# Nanobody mutations at the surface of a GIY-YIG domain

The site on this bacterial GIY-YIG domain-containing protein mixes exposed hydrophobic side chains with acidic and basic ones. A nanobody must cover the greasy surface without stripping water from charges or backbone groups that it cannot pair. All structures here are models, and each verdict on binding is a prediction drawn from them, not a measurement.

Target sequence: MRCFLYILKSLKDQEYYIGIAEDVEKRLKQHNAGKTFSTRSRRPFLLIYEEEHPTREAARKREMFLKSYAGVKEKRKIVNRIKNIGL

Starting nanobody: QVQLVESGGGLVQAGGSLRLSCAASGFKNPISQQHWYRQAPGKEREWVAAIISYEDELHYADSVKGRFTISRDNAKNTVYLQMNSLKPEDTAVYYCNVLHRERKGIFDDYWGQGTQVTVSA

Computed backbone of the complex, before any changes:
Amino acid sequence: MRCFLYILKSLKDQEYYIGIAEDVEKRLKQHNAGKTFSTRSRRPFLLIYEEEHPTREAARKREMFLKSYAGVKEKRKIVNRIKNIGL
Amino acid sequence: QVQLVESGGGLVQAGGSLRLSCAASGFKNPISQQHWYRQAPGKEREWVAAIISYEDELHYADSVKGRFTISRDNAKNTVYLQMNSLKPEDTAVYYCNVLHRERKGIFDDYWGQGTQVTVSA
Repeated sequence: MRCFLYILKSLKDQEYYIGIAEDVEKRLKQHNAGKTFSTRSRRPFLLIYEEEHPTREAARKREMFLKSYAGVKEKRKIVNRIKNIGL
Repeated sequence: QVQLVESGGGLVQAGGSLRLSCAASGFKNPISQQHWYRQAPGKEREWVAAIISYEDELHYADSVKGRFTISRDNAKNTVYLQMNSLKPEDTAVYYCNVLHRERKGIFDDYWGQGTQVTVSA
């Protein structure tokens, strides 16, 4: 079952949220509806990045990496990419 | 290719109304995330209103709730900001913003050139 790693940007605090889901659009809606306790106070969120993985386990491993100290440079590279397009 | 063109700005007295438009062209796929931002002189650009999903989920900054309404007309690829009960602190250049999905999960960030809104006491 394929799964996605996704990154959201909070419009309230301008910081990021990393998660995994099989259906990213549905998960984004759940976050913005306030159905996730950890993100409720940071609404609303924008979807800025998603990447597909062949399994939930692979997406989880990627999530753990990007949340870790070892992954901080990769996370910054991903989120900063959007700032260089469109303007 | 891709263009966002704001219009509808101007000078208005406090308590008045304005309707901003943002015409989008050159997008190959439907737009799901459309926003308004504003920048007052000497301040950082701040978010004002957003349409976040294809289901037109609407969100507003606290400073404009109850006074501003964001909407869109997908047939015209145009987003609107209806601004009522305007205050001098709403004076700013207003920018249309689109966050658009490219293939392979990458989003592009597009901005218009802005339209000036000036609210006099």

Numbering is sequential along each chain, not by an antibody scheme. All mutations are in the binder, and each variant is compared with its parent, the best design up to that point.

## CDR3 and the target's L46–E50 strand

The predicted binding call for Y54->R/G105->I is a loss. In the parent, Y54 of CDR2 grazes target E25, and G105 of CDR3 forms a backbone hydrogen bond with target E50. A branched side chain may disturb that backbone pairing, but the variant cannot be placed reliably, so the cause stays open.

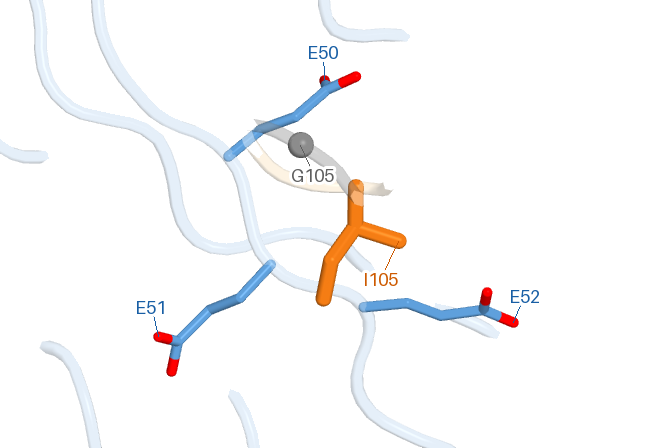
G105->I beside target E50, E51 and E52, with the old side chain gray, the new one orange and target residues blue. The close-ups each come from a single predicted structure, whose polar contacts are dashed; the text goes by what most predictions agree on, which may be fewer bonds.

Carrying F107->D/D108->M, the binder is predicted to be greatly impaired. The parent's F107 ring lies across target L47, I48 and Y49, while D108 rests against target I85. No dependable pose emerges, though a carboxylate would be a poor substitute for a ring on such hydrophobic surface.

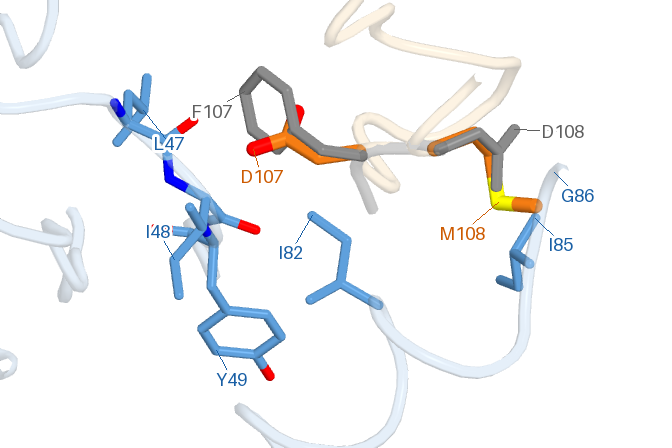
F107->D/D108->M laid onto the parent's pose, near target L47, I48, Y49 and I85.

L99->F/I106->L is a predicted loss for binding. Both positions are in CDR3, where L99 meets target L46 and I106 brushes target R81. The variant's placement is uncertain, and since both mutations stay hydrophobic, shape is the likelier problem.

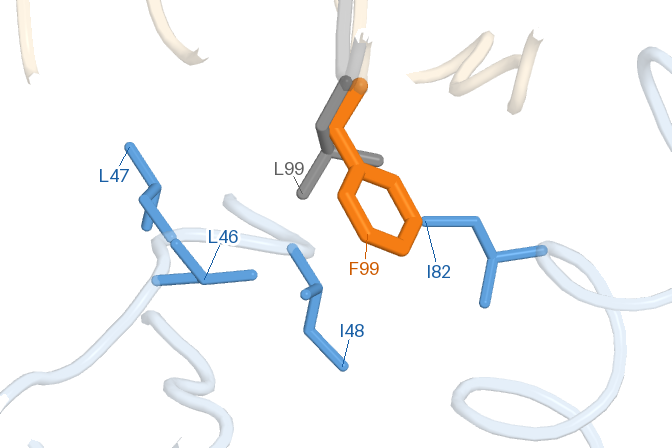
L99->F laid onto the parent's pose, near target L46, L47, I48 and I82.

The E55->Q/F107->Y variant is modelled as a much weaker binder. It removes the charge behind the salt bridge from CDR2 to target K29 and adds a hydroxyl to the ring covering target L47–Y49. Either could be costly, and there is no trustworthy pose to tell them apart.

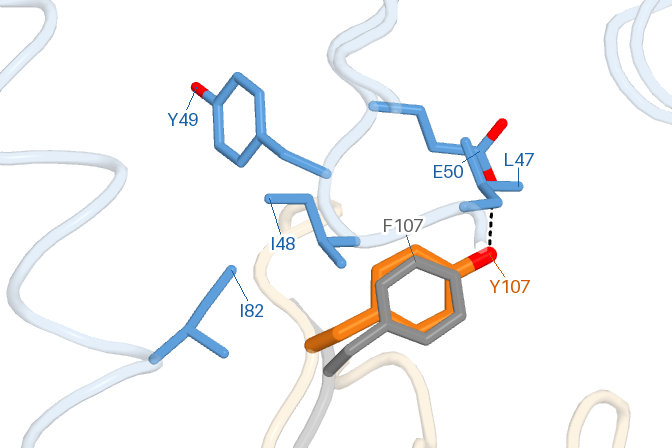
F107->Y with target L47, I48, Y49, E50 and I82.

For L99->N/R101->V, predicted affinity falls far below the parent's. Asparagine puts a polar group where leucine met target L46, and valine cannot reproduce the salt bridges from R101 to target E25 and E50. Both are plausible causes, although the variant's own contacts are unresolved.

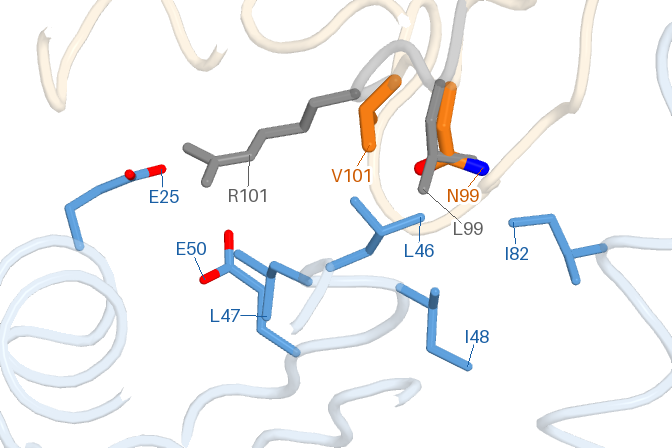
L99->N/R101->V laid onto the parent's pose, near target E25, L46 and E50.

The L99->V/D109->L change is expected to hurt binding severely. Valine shortens the side chain facing target L46, and leucine removes an acid that lay against target I82. The model settles on no clear arrangement, leaving the loss unassigned.

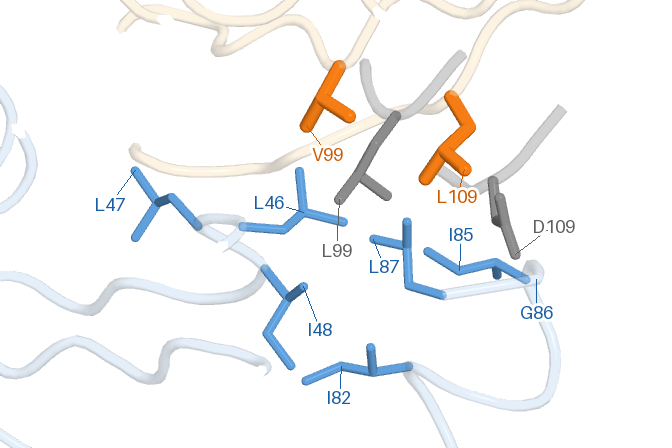
L99->V/D109->L with target L46, I48, I82 and I85.

## CDR1 and the flank of CDR3

The computed call for Q33->I/D108->I is a loss. Q33 of CDR1 hydrogen-bonds to the backbone of target L47, which an isoleucine side chain cannot do, and D108 adjoins target I85. The pose is too uncertain to show what either isoleucine does instead.

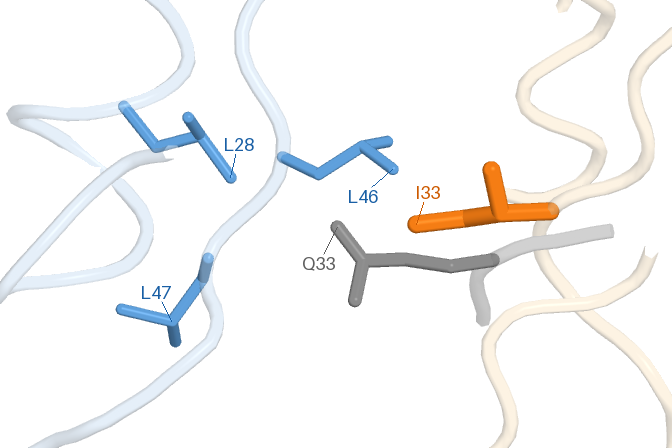
Q33->I with target L28, L46 and L47.

With Q33->S/D109->E, the binder is predicted to improve, and this variant becomes the parent. Serine gives up the hydrogen bond to target L47 and only skims target L46, so that bond appears dispensable. E109 forms a salt bridge with target K9, plausibly because it reaches farther than the aspartate that lay against target I82. Binder L99 gains target I48, while binder I52 loses target P44.

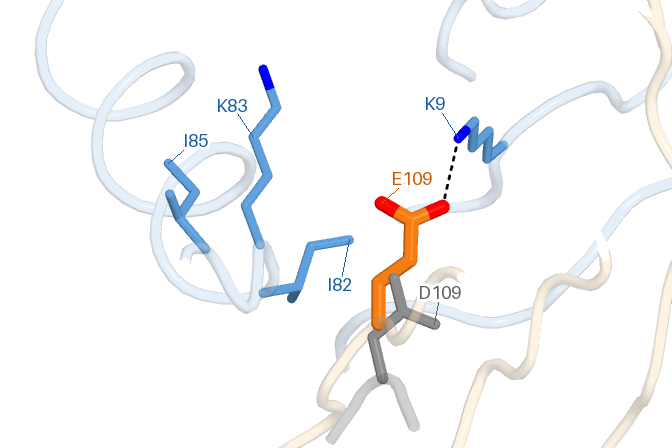
D109->E with target K9, I82, K83 and I85.

E57->M/F107->V is a large predicted loss. M57 of CDR2 drops the faint contact that glutamate made with target N32, and V107 keeps only I48 of the target patch under the ring. Although binder D108 picks up target I85, the L99 contact with target I48 and the salt bridge to target K9 disappear. The ring may therefore help seat the rest of CDR3.

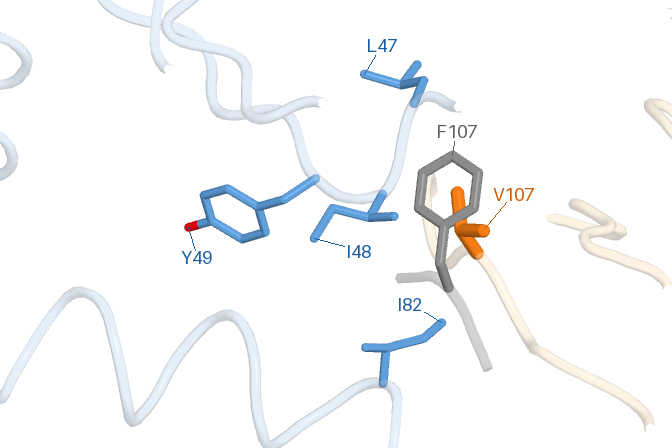
F107->V with target L47, I48, Y49 and I82.

## CDR2 and the target's E25–N32 helix

The I52->N/E55->H variant is modelled as a weaker binder. I52 lay against target L46, and E55 both touched target K29 and paired with its charge. Neither replacement holds a lasting contact, consistent with an amide being too polar for the leucine and a mostly neutral histidine offering the lysine no countercharge.

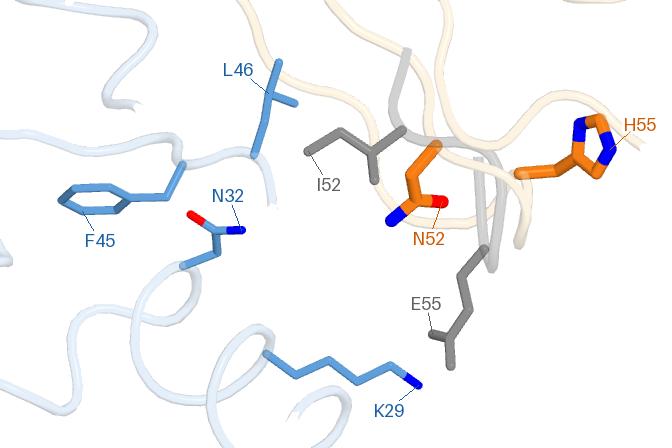
I52->N/E55->H with target K29, N32, F45 and L46.

Predicted affinity for H59->P/Y110->F is lower than the parent's. P59 in CDR2 preserves the contact with target P44, the light touch of CDR3 position 110 moves from target N84 to I85, and binder H35 gains target L11. These contacts do not explain the decline.

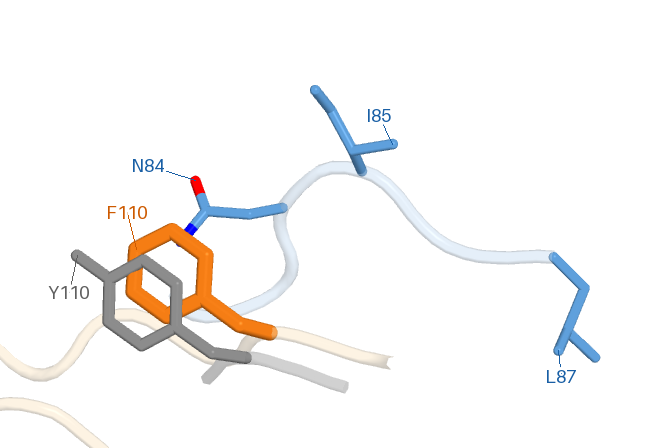
Y110->F with target N84, I85 and L87.

The Y54->P/E55->D change is expected to help binding and is carried forward. Proline sits against target E25, which tyrosine only grazed. The shorter aspartate retains the salt bridge with target K29, and binder I52 regains target P44. Proline may stiffen CDR2 in a suitable shape, but its share of the gain is not isolated.

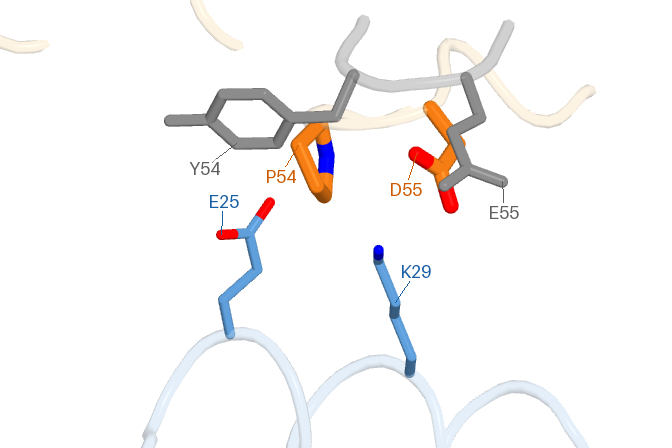
Y54->P/E55->D with target E25 and K29.

## The surface around target L46 and its borders

The predicted call for L99->H/E109->W is a large loss. H99 keeps target L46 and I48 and adds a hydrogen bond to the target's L47 backbone. W109 contacts target K9, L46 and I82 and makes backbone bonds with target K83 and I85, while binder W111 engages target N84 and L87. However, the salt bridge to K9 is gone, as are the contacts of framework Y37 with target Q14 and of P54 with target E25. The new contacts apparently do not repay those displaced.

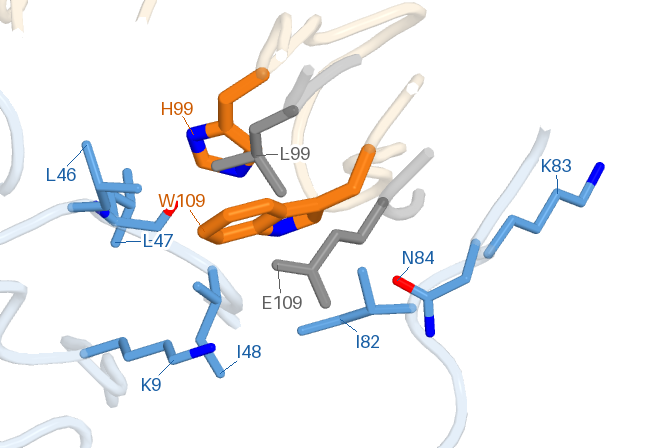
L99->H/E109->W with target K9, L46, L47, I48, I82 and K83.

Carrying S33->T/I52->F, the binder is predicted to be impaired. Threonine meets target L46 more fully than serine, and phenylalanine adds target L11 to the P44 and L46 that isoleucine covered. Binder Y37 again loses target Q14 and P54 loses target E25, suggesting that the added bulk shifts the nanobody.

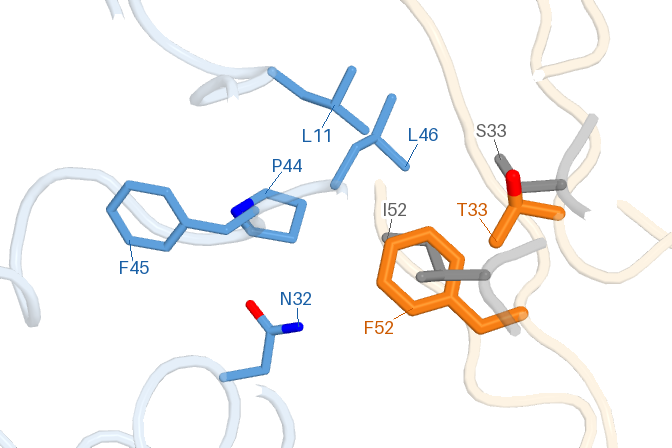
S33->T/I52->F with target L11, P44, F45 and L46.

S33->T/Y110->F is a large computed loss. Here threonine only skims target L46, as serine did. F110 keeps target I85 but loses the G86 contact that tyrosine makes in this parent, and binder Y37 no longer hydrogen-bonds to or touches target Q14. These small differences do not readily account for so steep a drop.

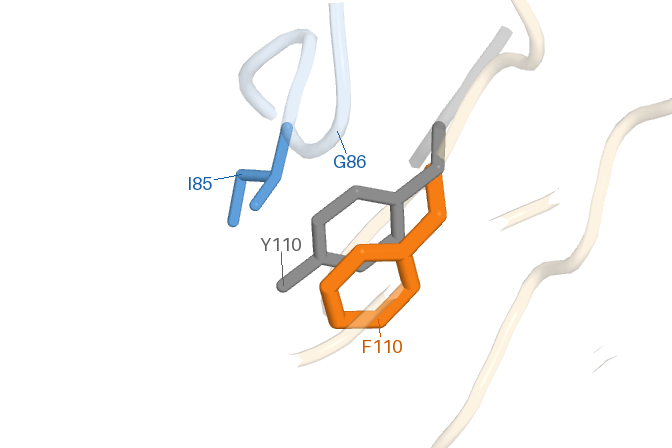
Y110->F with target I85 and G86.

The F107->V/D108->W variant is modelled as a weaker binder. Valine again reaches target I48 but not L47 or Y49, and tryptophan merely brushes target I82 and K83, where aspartate had no stable partner. Binder G105 loses its backbone bond to target E50, L99 loses target I48, and P54 loses target E25. Bulk at 108 does not seem to replace a ring at 107.

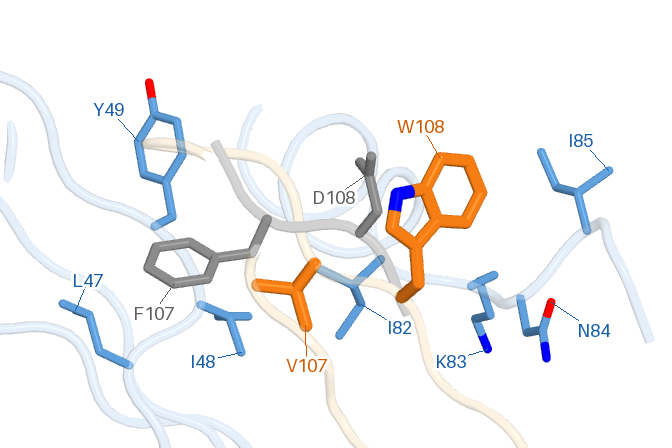
F107->V/D108->W with target L47, I48, Y49, I82 and K83.

## CDR3 and the target's C-terminal segment

For F107->I/E109->Q, predicted affinity is sharply diminished. Isoleucine covers target L47 and I48 but misses Y49, and neutral Q109 has a backbone bond with target K83 in place of the salt bridge to K9. Binder D108 pairs with target K83 and P54 meets target K29, but Y37 loses target Q14 and L99 loses target I48. Reduced coverage and the missing charge may both contribute.

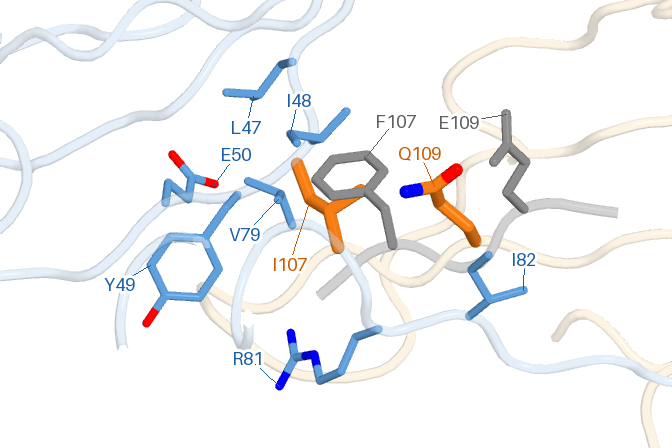
F107->I/E109->Q with target L47, I48, Y49 and I82.

The S33->A/G105->A change is expected to hurt binding severely. It removes a hydroxyl near target L46 and adds a methyl to the residue whose backbone bonds with target E50. No reliable pose results. Position 105 may need glycine's backbone freedom or small size, which would also fit the isoleucine variant.

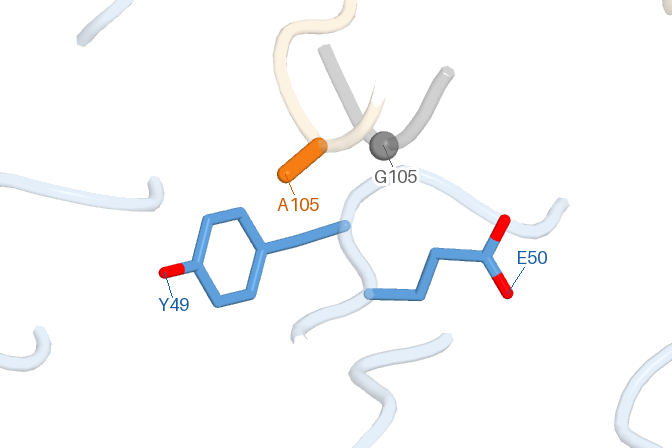
G105->A with target Y49 and E50.

The predicted call for L58->I/D108->Q is a gain, and both mutations are kept. Position 58 in CDR2 has no persistent target contact before or after. Q108, unlike the unpaired aspartate, lies against target I82 and hydrogen-bonds to the backbone of target R81, I82 and K83, while binder K104 gains target F4. An amide can donate hydrogen bonds to the free carbonyls at a helix end, making Q108 the likelier contributor, though it is not tested alone.

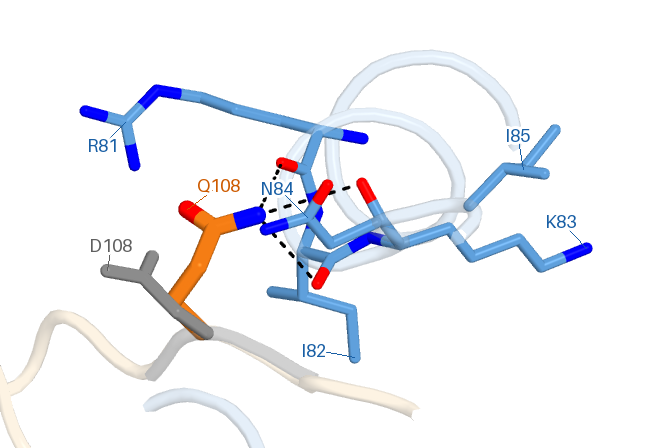
D108->Q with target R81, I82, K83, N84 and I85.

## The interface as a whole

The best design carries Q33->S/Y54->P/E55->D/L58->I/D108->Q/D109->E. It is predicted to bind far better than the starting nanobody, with moderate confidence in the modelled interface.

Final nanobody: QVQLVESGGGLVQAGGSLRLSCAASGFKNPISSQHWYRQAPGKEREWVAAIISPDDEIHYADSVKGRFTISRDNAKNTVYLQMNSLKPEDTAVYYCNVLHRERKGIFQEYWGQGTQVTVSA

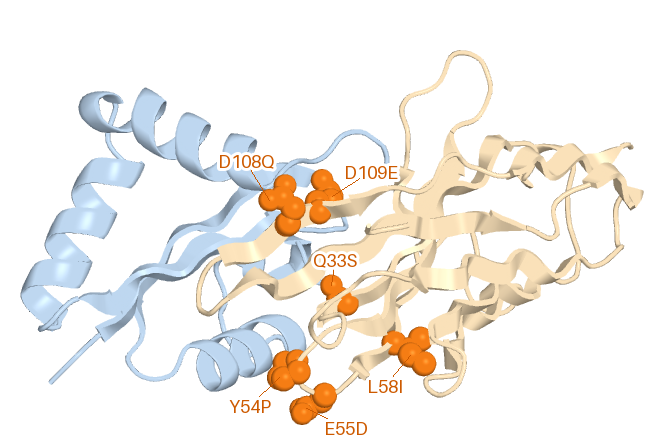
The final complex, with the target pale blue, the binder pale orange and side chains that differ from the start as orange spheres.

Because every variant pairs mutations, preferences at single positions are inferences. The predictions favor a fitted hydrophobic core, with binder F107 across target L47–Y49, L99 on target L46 and I48, and I52 on target P44 and L46. Binder H35, W47 and H59 extend this cover over target L46, L11 and P44.

Around the core, they favor complementary polar groups: acids at binder 55 and 109 for target K29 and K9, arginine at 101 for target E50, glutamine at 108 for the target's R81–K83 backbone, and Y37 for target Q14. Serine at 33, proline at 54, glycine at 105 and tyrosine at 110 complete the preferred set.

On these predictions, a design should avoid replacing F107, L99 or G105, neutralizing the acids at 55 and 109, or adding hydrophobic bulk that gains local contacts at the expense of those elsewhere.